# A nanobody against ribonuclease P protein component 4, side chain by side chain

The starting design is a 118-residue nanobody modelled against a patch of strands, loops and helices on ribonuclease P protein component 4 from Thermoplasma volcanium.

Target sequence: MSNNNYERLITKKDVYRVANERLYYLFSLAFQTGDERYIDLMERIGRRMDITLPQDIKRMYCKKCKKPYKNVRVRLKKNVITVTCLECGDIRRFQINR

Starting design: EVQLVESGGGLVQPGGSLTLSCAASGSIFRLVLMAWYRQAPGKKRELVAGILSDGDADYMDSVKGRFTISRDNAKNSVYLQMNSLRAEDTAVYYCAAKKDYGSNRLYWGQGTLVTVSS

Predicted starting complex, target first:
């Protein structure tokens, strides 16, 4: 097997690792600033790299208006968390896992 | 990564009071949910009380009015004040937390035993 295949696999693995680190960094900026442009950039990176955004990031911003869940109303009832985005009014419900 | 350490369990007489504490470490982000579960021998683990980062809380029906959950976001800590304890409250109590709203990932403590007995 040629060294070119081995080097290409190592390089691609490093690119994915760096892309993933970039995604978490951009999300931290989005949350600090409230600026949806960082969320838009994260989503573009995911599409370009054909990677799924990490779930802990995906569940922390509004899918409708693309703003981080910073300005929200949250309610807990039994095992369900209801999150209302106060920027656009979108409502999502999340089951608590055991 | 997130680690939860419970304290405050012990033996108490019926009608007594006990305060459970749980400190979280290993997360730079505020935990969206902190909660207490309990498991008595031969029973399923059940949610006793939960509290969101803004202070909104809910309780299982059998503990309403007797138990109060609170949290200190600066310390990443959650507390359960248990009053008017009954024998049926005897269980191992577990601290739990979530980092985000939709993930299947709950972080669990090791548990602290509460025994309510004469």
């Amino acid at each position: 097997m040629s060294n070119n295949n081995y080097e290409r696999l190592i390089t691609k693995k490093d690119v994915y690792r760096v892309a993933n680190e970039r995604l978490y960094y951009l999300f931290s900026l989005a949350f600090q600033t409230g600026d949806e442009r960082y969320i838009d950039l994260m989503e573009r990176i995911g599409r370009r790299m054909d990677i799924t955004l990490p779930q802990d990031i995906k569940r922390m911003y509004c899918k409708k208006c693309k703003k981080p869940y910073k300005n929200v109303r949250v309610r807990l009832k039994k095992n369900v968390i209801t999150v209302t985005c106060l920027e656009c009014g979108d409502i999502r419900r999340f089951q608590i896992n055991r | 990564e997130v680690q939860l350490v419970e304290s405050g369990g012990g033996l108490v007489q019926p009608g007594g009071s006990l305060t459970l504490s749980c400190a979280a470490s290993g997360s730079i982000f505020r935990l969206v949910l902190m909660a207490w579960y309990r498991q008595a021998p031969g029973k399923k683990r059940e949610l006793v009380a939960g509290i969101l980062s803004d202070g909104d809380a809910d309780y299982m029906d059998s503990v309403k009015g007797r138990f109060t959950i609170s949290r200190d976001n600066a310390k990443n800590s959650v507390y359960l004040q248990m009053n008017s304890l009954r024998a049926e409250d005897t269980a191992v109590y577990y601290c739990a937390a979530k980092k985000d709203y939709g993930s299947n990932r709950l972080y669990w403590g090791q548990g602290t035993l509460v025994t309510v007995s004469s």

Residues are numbered sequentially along each chain, not by an antibody scheme. The nanobody's CDR2 loop lies along the target from V74 to K78, with binder L52 packed against this stretch, and binder D54 and framework residue D61 forming salt bridges to target R75 and K78. From CDR3, Y101 reaches into a largely hydrophobic pocket, while CDR1 residues V32 and L33 rest on target M60 and I96.

All structures and outcomes here come from computation, and no affinity has been measured. Each variant makes one substitution in the running best, which at first is the starting design.

## CDR2 along the target strand

Binder D56 lies against target R75 and hydrogen bonds to the backbone of target L76. D56E lengthens it by one carbon and, in the prediction, seems to hurt binding, so it is dropped. The variant has no reliable pose to inspect, but since the charge is unchanged, side-chain length probably matters.

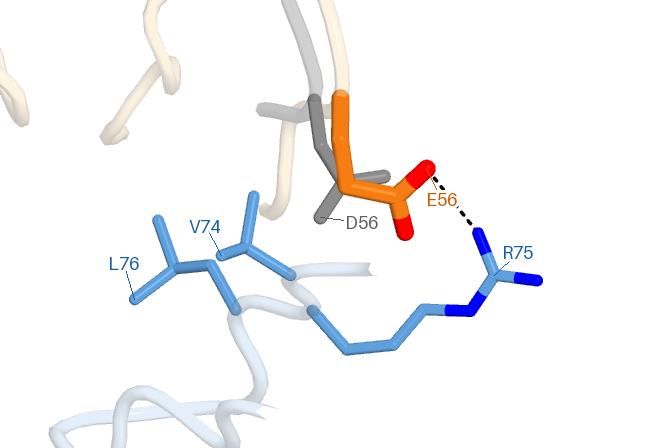
D56E beside target V74, R75 and L76, with the old side chain in gray, the new one in orange and target residues in blue. Throughout, dashed lines are the polar contacts of just the one model drawn; a bond that most other predictions lack is treated as absent in the text.

D58T replaces a nearby aspartate that touches target L76 and hydrogen bonds to the backbone of target K78. The takeaway is that predicted binding deteriorates sharply, and the starting design stays. The nanobody can no longer be placed with confidence. A neutral, branched threonine may be a poor match for this lysine-rich stretch.

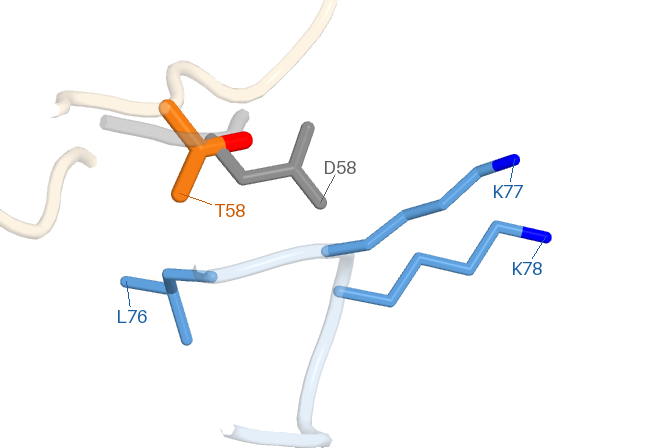
D58T with target L76, K77 and K78.

## CDR3, the pocket and the target's tail

Binder K98 leans on I96 in the target's C-terminal tail, and K98S trims it to a serine. With this substitution, modelled binding appears enhanced, and the variant becomes the running best. The serine makes no lasting contact with the target, but framework Y37 gains a hydrogen bond to the backbone of target N97. Removing a long, positive side chain may let the basic tail settle against the nanobody.

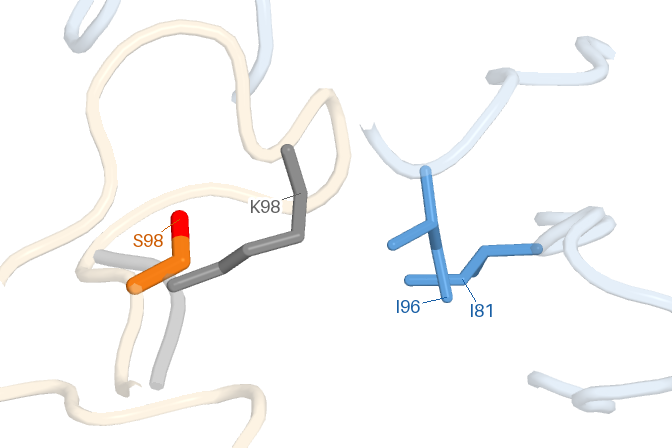
K98S with target I81 and I96.

Y101F takes the hydroxyl off the tyrosine that sits among target M60, Y69, V74, I81, V83 and F94. The predicted association is weaker than in the running best, so tyrosine stays. Phenylalanine touches the same pocket residues, but binder V32 loses target M60 and binder Y37 loses its hold on the tail. Binder R45 meets target R98, gaining a backbone hydrogen bond while bringing like charges together. The hydroxyl may help seat the loop, though no specific bond shows how.

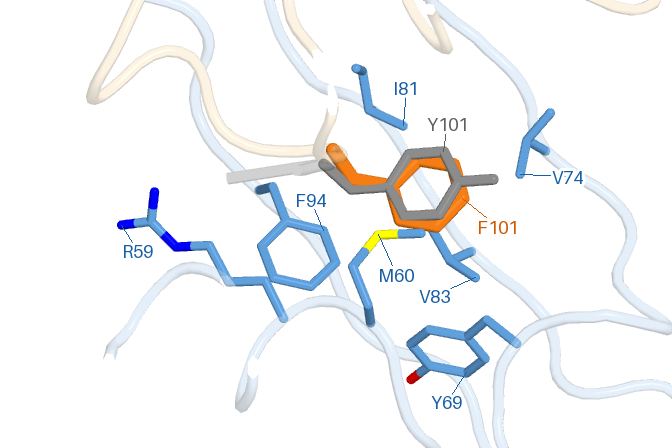
Y101F among target R59, M60, Y69, V74, I81, V83 and F94.

Binder N104 now rests on target R59 and makes a backbone hydrogen bond to target N97. N104G removes its side chain, which seems not to matter for predicted binding, and the substitution is not kept. Glycine only grazes those two residues, and binder R30 takes over from V32 against target M60. The asparagine apparently contributes little on balance.

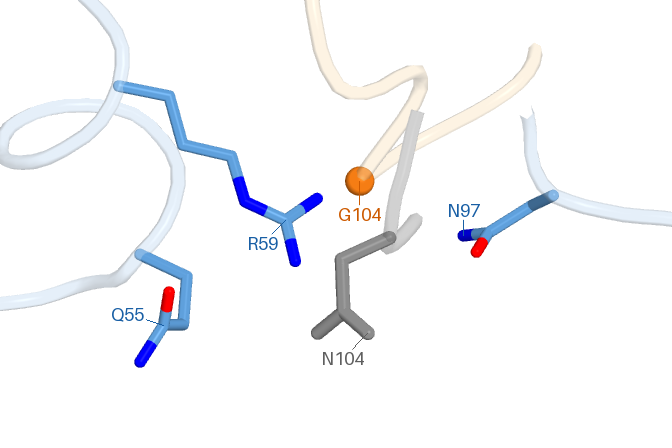
N104G with target Q55, R59 and N97.

## The CDR2 aspartates

D56T puts a threonine where the binder's aspartate meets target R75 and the L76 backbone. Computed binding deteriorates, leaving the running best in place. The threonine merely brushes target V74, and the nanobody shifts. Binder D58 takes up a bond to the L76 backbone and binder R30 pairs with the target's own D56, while contacts with the tail are lost. Together with D56E, this suggests that the position needs both aspartate's length and its carboxylate.

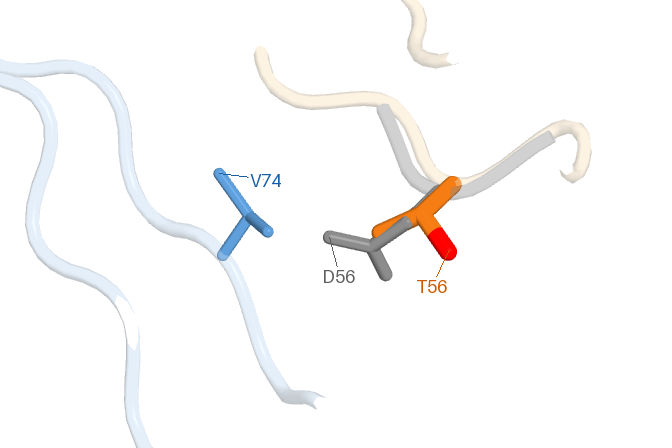
D56T near target V74, with the old binder laid onto the new pose.

Binder D58 lies against target L76 and K77 and bonds to the K78 backbone. D58N keeps roughly its shape and removes its charge. With asparagine present, predicted binding appears greatly diminished, and the variant is discarded. No dependable pose emerges, but so large an effect from so similar a shape points to the negative charge beside target K77 and K78.

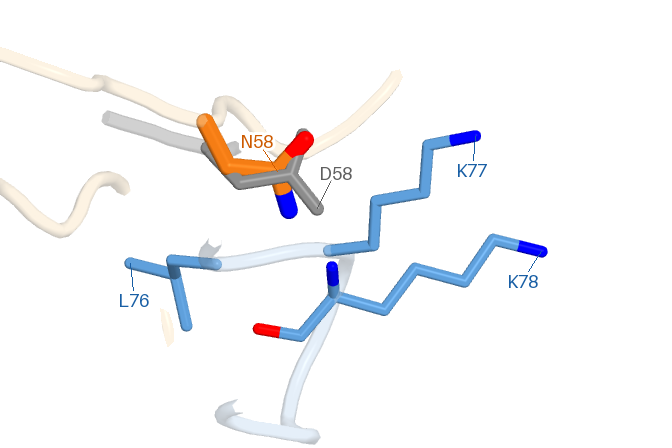
D58N with target L76, K77 and K78.

## CDR3 between helix and tail

N104T places a short, branched alcohol at the binder position that touches target R59 and N97. This variant is predicted to bind far more strongly than the running best and replaces it, carrying K98S along. T104 packs against Q55 and D56 of the target helix and hydrogen bonds to target R59, while binder L33 picks up target I81. Since glycine makes no difference here, the gain probably comes from what threonine adds: a compact packing surface with a well-placed hydroxyl.

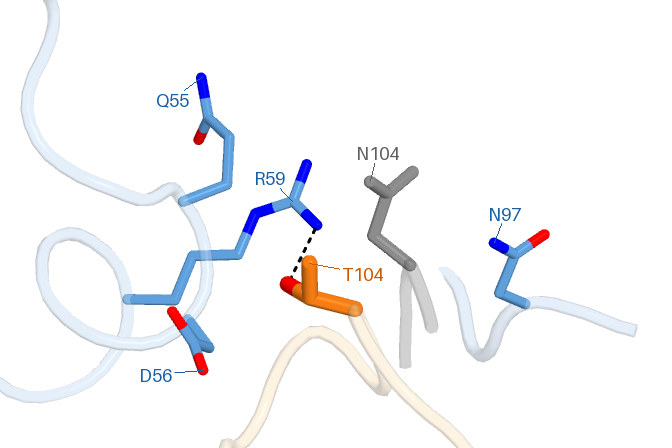
N104T with target Q55, D56, R59 and N97.

Next door, binder S103 hydrogen bonds to the backbone of target N97. S103V makes the position nonpolar and seems to help predicted binding slightly, so it joins K98S and N104T in the running best. The valine only skims target I81 and I96. Binder L33 loses its packing on both, and binder Y37 loses its bond to the N97 backbone. These contacts do not explain the small gain.

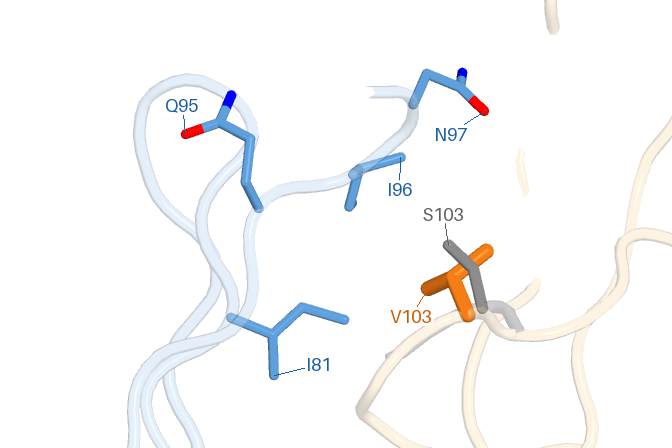
S103V with target I81, Q95, I96 and N97.

## The CDR1 and CDR2 flanks

In CDR1, F29 sits against target F31, and F29W enlarges its ring system. Predicted binding holds steady, so phenylalanine remains. Tryptophan keeps the same partner, and contacts appear elsewhere, including binder R30 on target F27 and a salt bridge from binder D54 to target R75. The smaller ring probably supplies all the packing this spot can use.

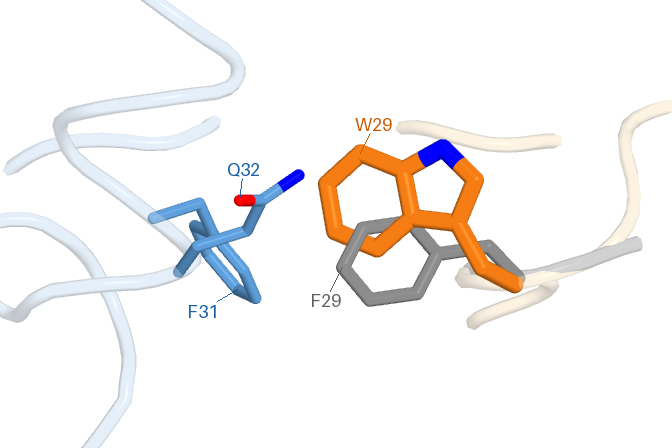
F29W with target F31 and Q32.

D58Q puts a longer, neutral amide in place of the aspartate that contacts target L76, K77 and the K78 backbone. Modelled binding appears diminished, and the aspartate stays. Glutamine is well connected, packing on target L76, K78 and N79 and hydrogen bonding to the latter two, although binder R30 loses target F31. Those bonds may explain why it costs less than threonine or asparagine, but all three lack the charge this site seems to favor.

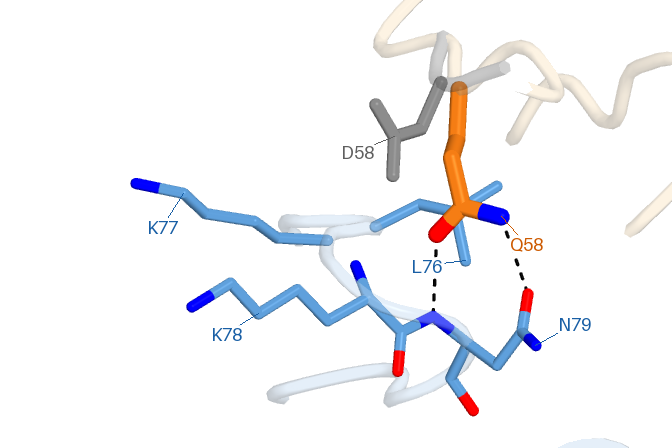
D58Q with target L76, K77, K78 and N79.

Binder R30 lies across target F31 and M60, and R30Y trades its charged side chain for an aromatic one. The variant is expected to bind about as strongly as the running best and is not adopted. Tyrosine touches the same two residues, while binder R45 and V103 add packing on the target's tail. Position 30 seems to provide surface for packing, with its charge mattering little.

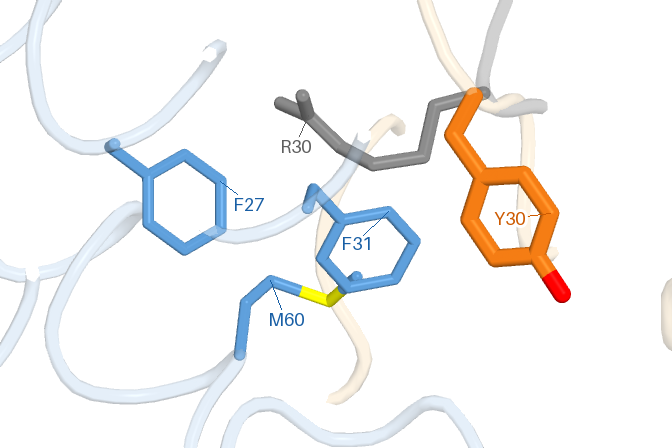
R30Y with target F27, F31 and M60.

I51V shortens a CDR2 residue that has only glancing contact with target L76. It seems to make no difference to computed binding, so isoleucine stays. Valine is just as peripheral, which probably explains the result, and added contacts elsewhere, such as binder L47 on target I96, bring no clear benefit.

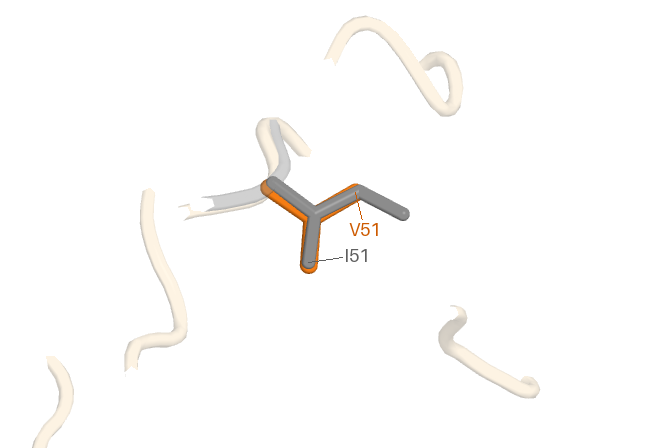
I51V, with no target residue close enough to be drawn.

## The pocket and the neighboring strand

Y101E puts a carboxylate in place of the ring surrounded by target M60, Y69, V74, I81, V83 and F94. Predicted binding deteriorates severely, and the variant is set aside. Of those partners, glutamate keeps only V74, and binder R30, V32 and L52 each lose packing too. A mostly nonpolar pocket offers little compensation for stripping water from a charge, which likely adds to the cost of losing the ring.

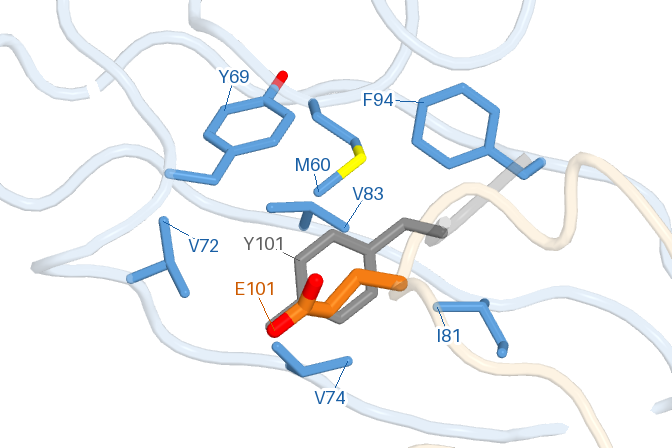
Y101E with target M60, Y69, V72, V74, I81, V83 and F94.

Y101I offers the same pocket a branched hydrocarbon instead of tyrosine. With isoleucine there, modelled binding appears much diminished, and tyrosine is again retained. The new side chain reaches only target Y69 and V74. The nanobody moves, gaining framework contacts while losing CDR1 packing on target F31 and M60. Hydrophobicity alone seems insufficient without the reach and flat face of an aromatic ring.

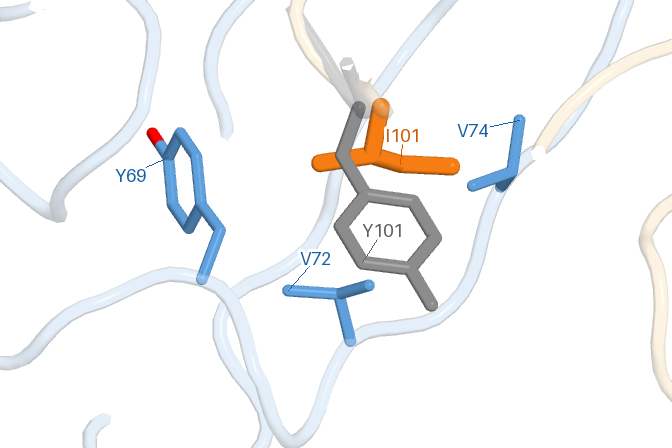
Y101I with target Y69, V72 and V74, with the old binder laid onto the new pose.

Binder A57 sits between two CDR2 aspartates and scarcely reaches target L76. In the A57T variant, predicted binding is about as strong as in the running best, which stays unchanged. Threonine also just brushes L76, though binder D54 and V103 gain packing on target V74 and I96. This side chain probably lies too far from the target to matter much.

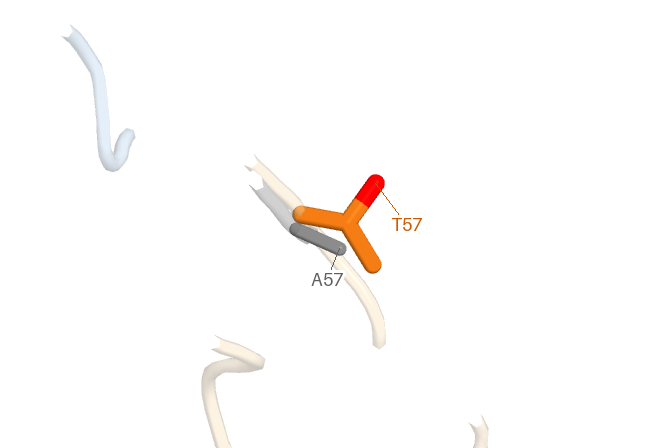
A57T, with no target residue near enough to show.

## What this target wants from a binder

The best design overall carries K98S, S103V and N104T. It is predicted to bind far better than the start, with a confidently modelled interface.

Final design: EVQLVESGGGLVQPGGSLTLSCAASGSIFRLVLMAWYRQAPGKKRELVAGILSDGDADYMDSVKGRFTISRDNAKNSVYLQMNSLRAEDTAVYYCAASKDYGVTRLYWGQGTLVTVSS

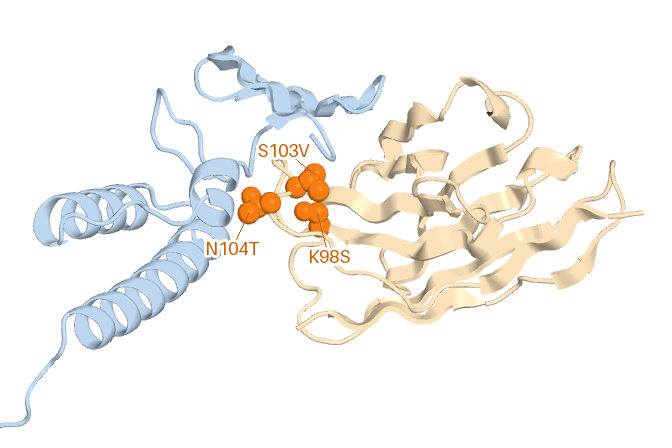
The whole final complex, with the target in pale blue, the binder in pale orange and the side chains that differ from the start as orange spheres.

The predictions favor an aromatic anchor alongside a short acidic edge. The anchor is tyrosine at binder position 101, filling the pocket formed by target M60, Y69, V74, I81, V83 and F94. The edge is aspartate at binder positions 56 and 58, bonding to the target backbone amid R75, K77 and K78. Binder L52, D61 and D100 also make contacts in both the starting and final designs, but no variant tests them.

Elsewhere in CDR3, the models strongly favor threonine at 104 against the target helix, prefer serine to lysine at 98, and lean slightly toward valine at 103. Binder positions 29 and 30 accept the other large side chains tried, and 51 and 57 tolerate modest changes.

For predicted binding, the things to avoid are lengthening or neutralizing the aspartates at 56 and 58, and replacing the tyrosine at 101. Losing its ring is especially costly, and even phenylalanine falls short.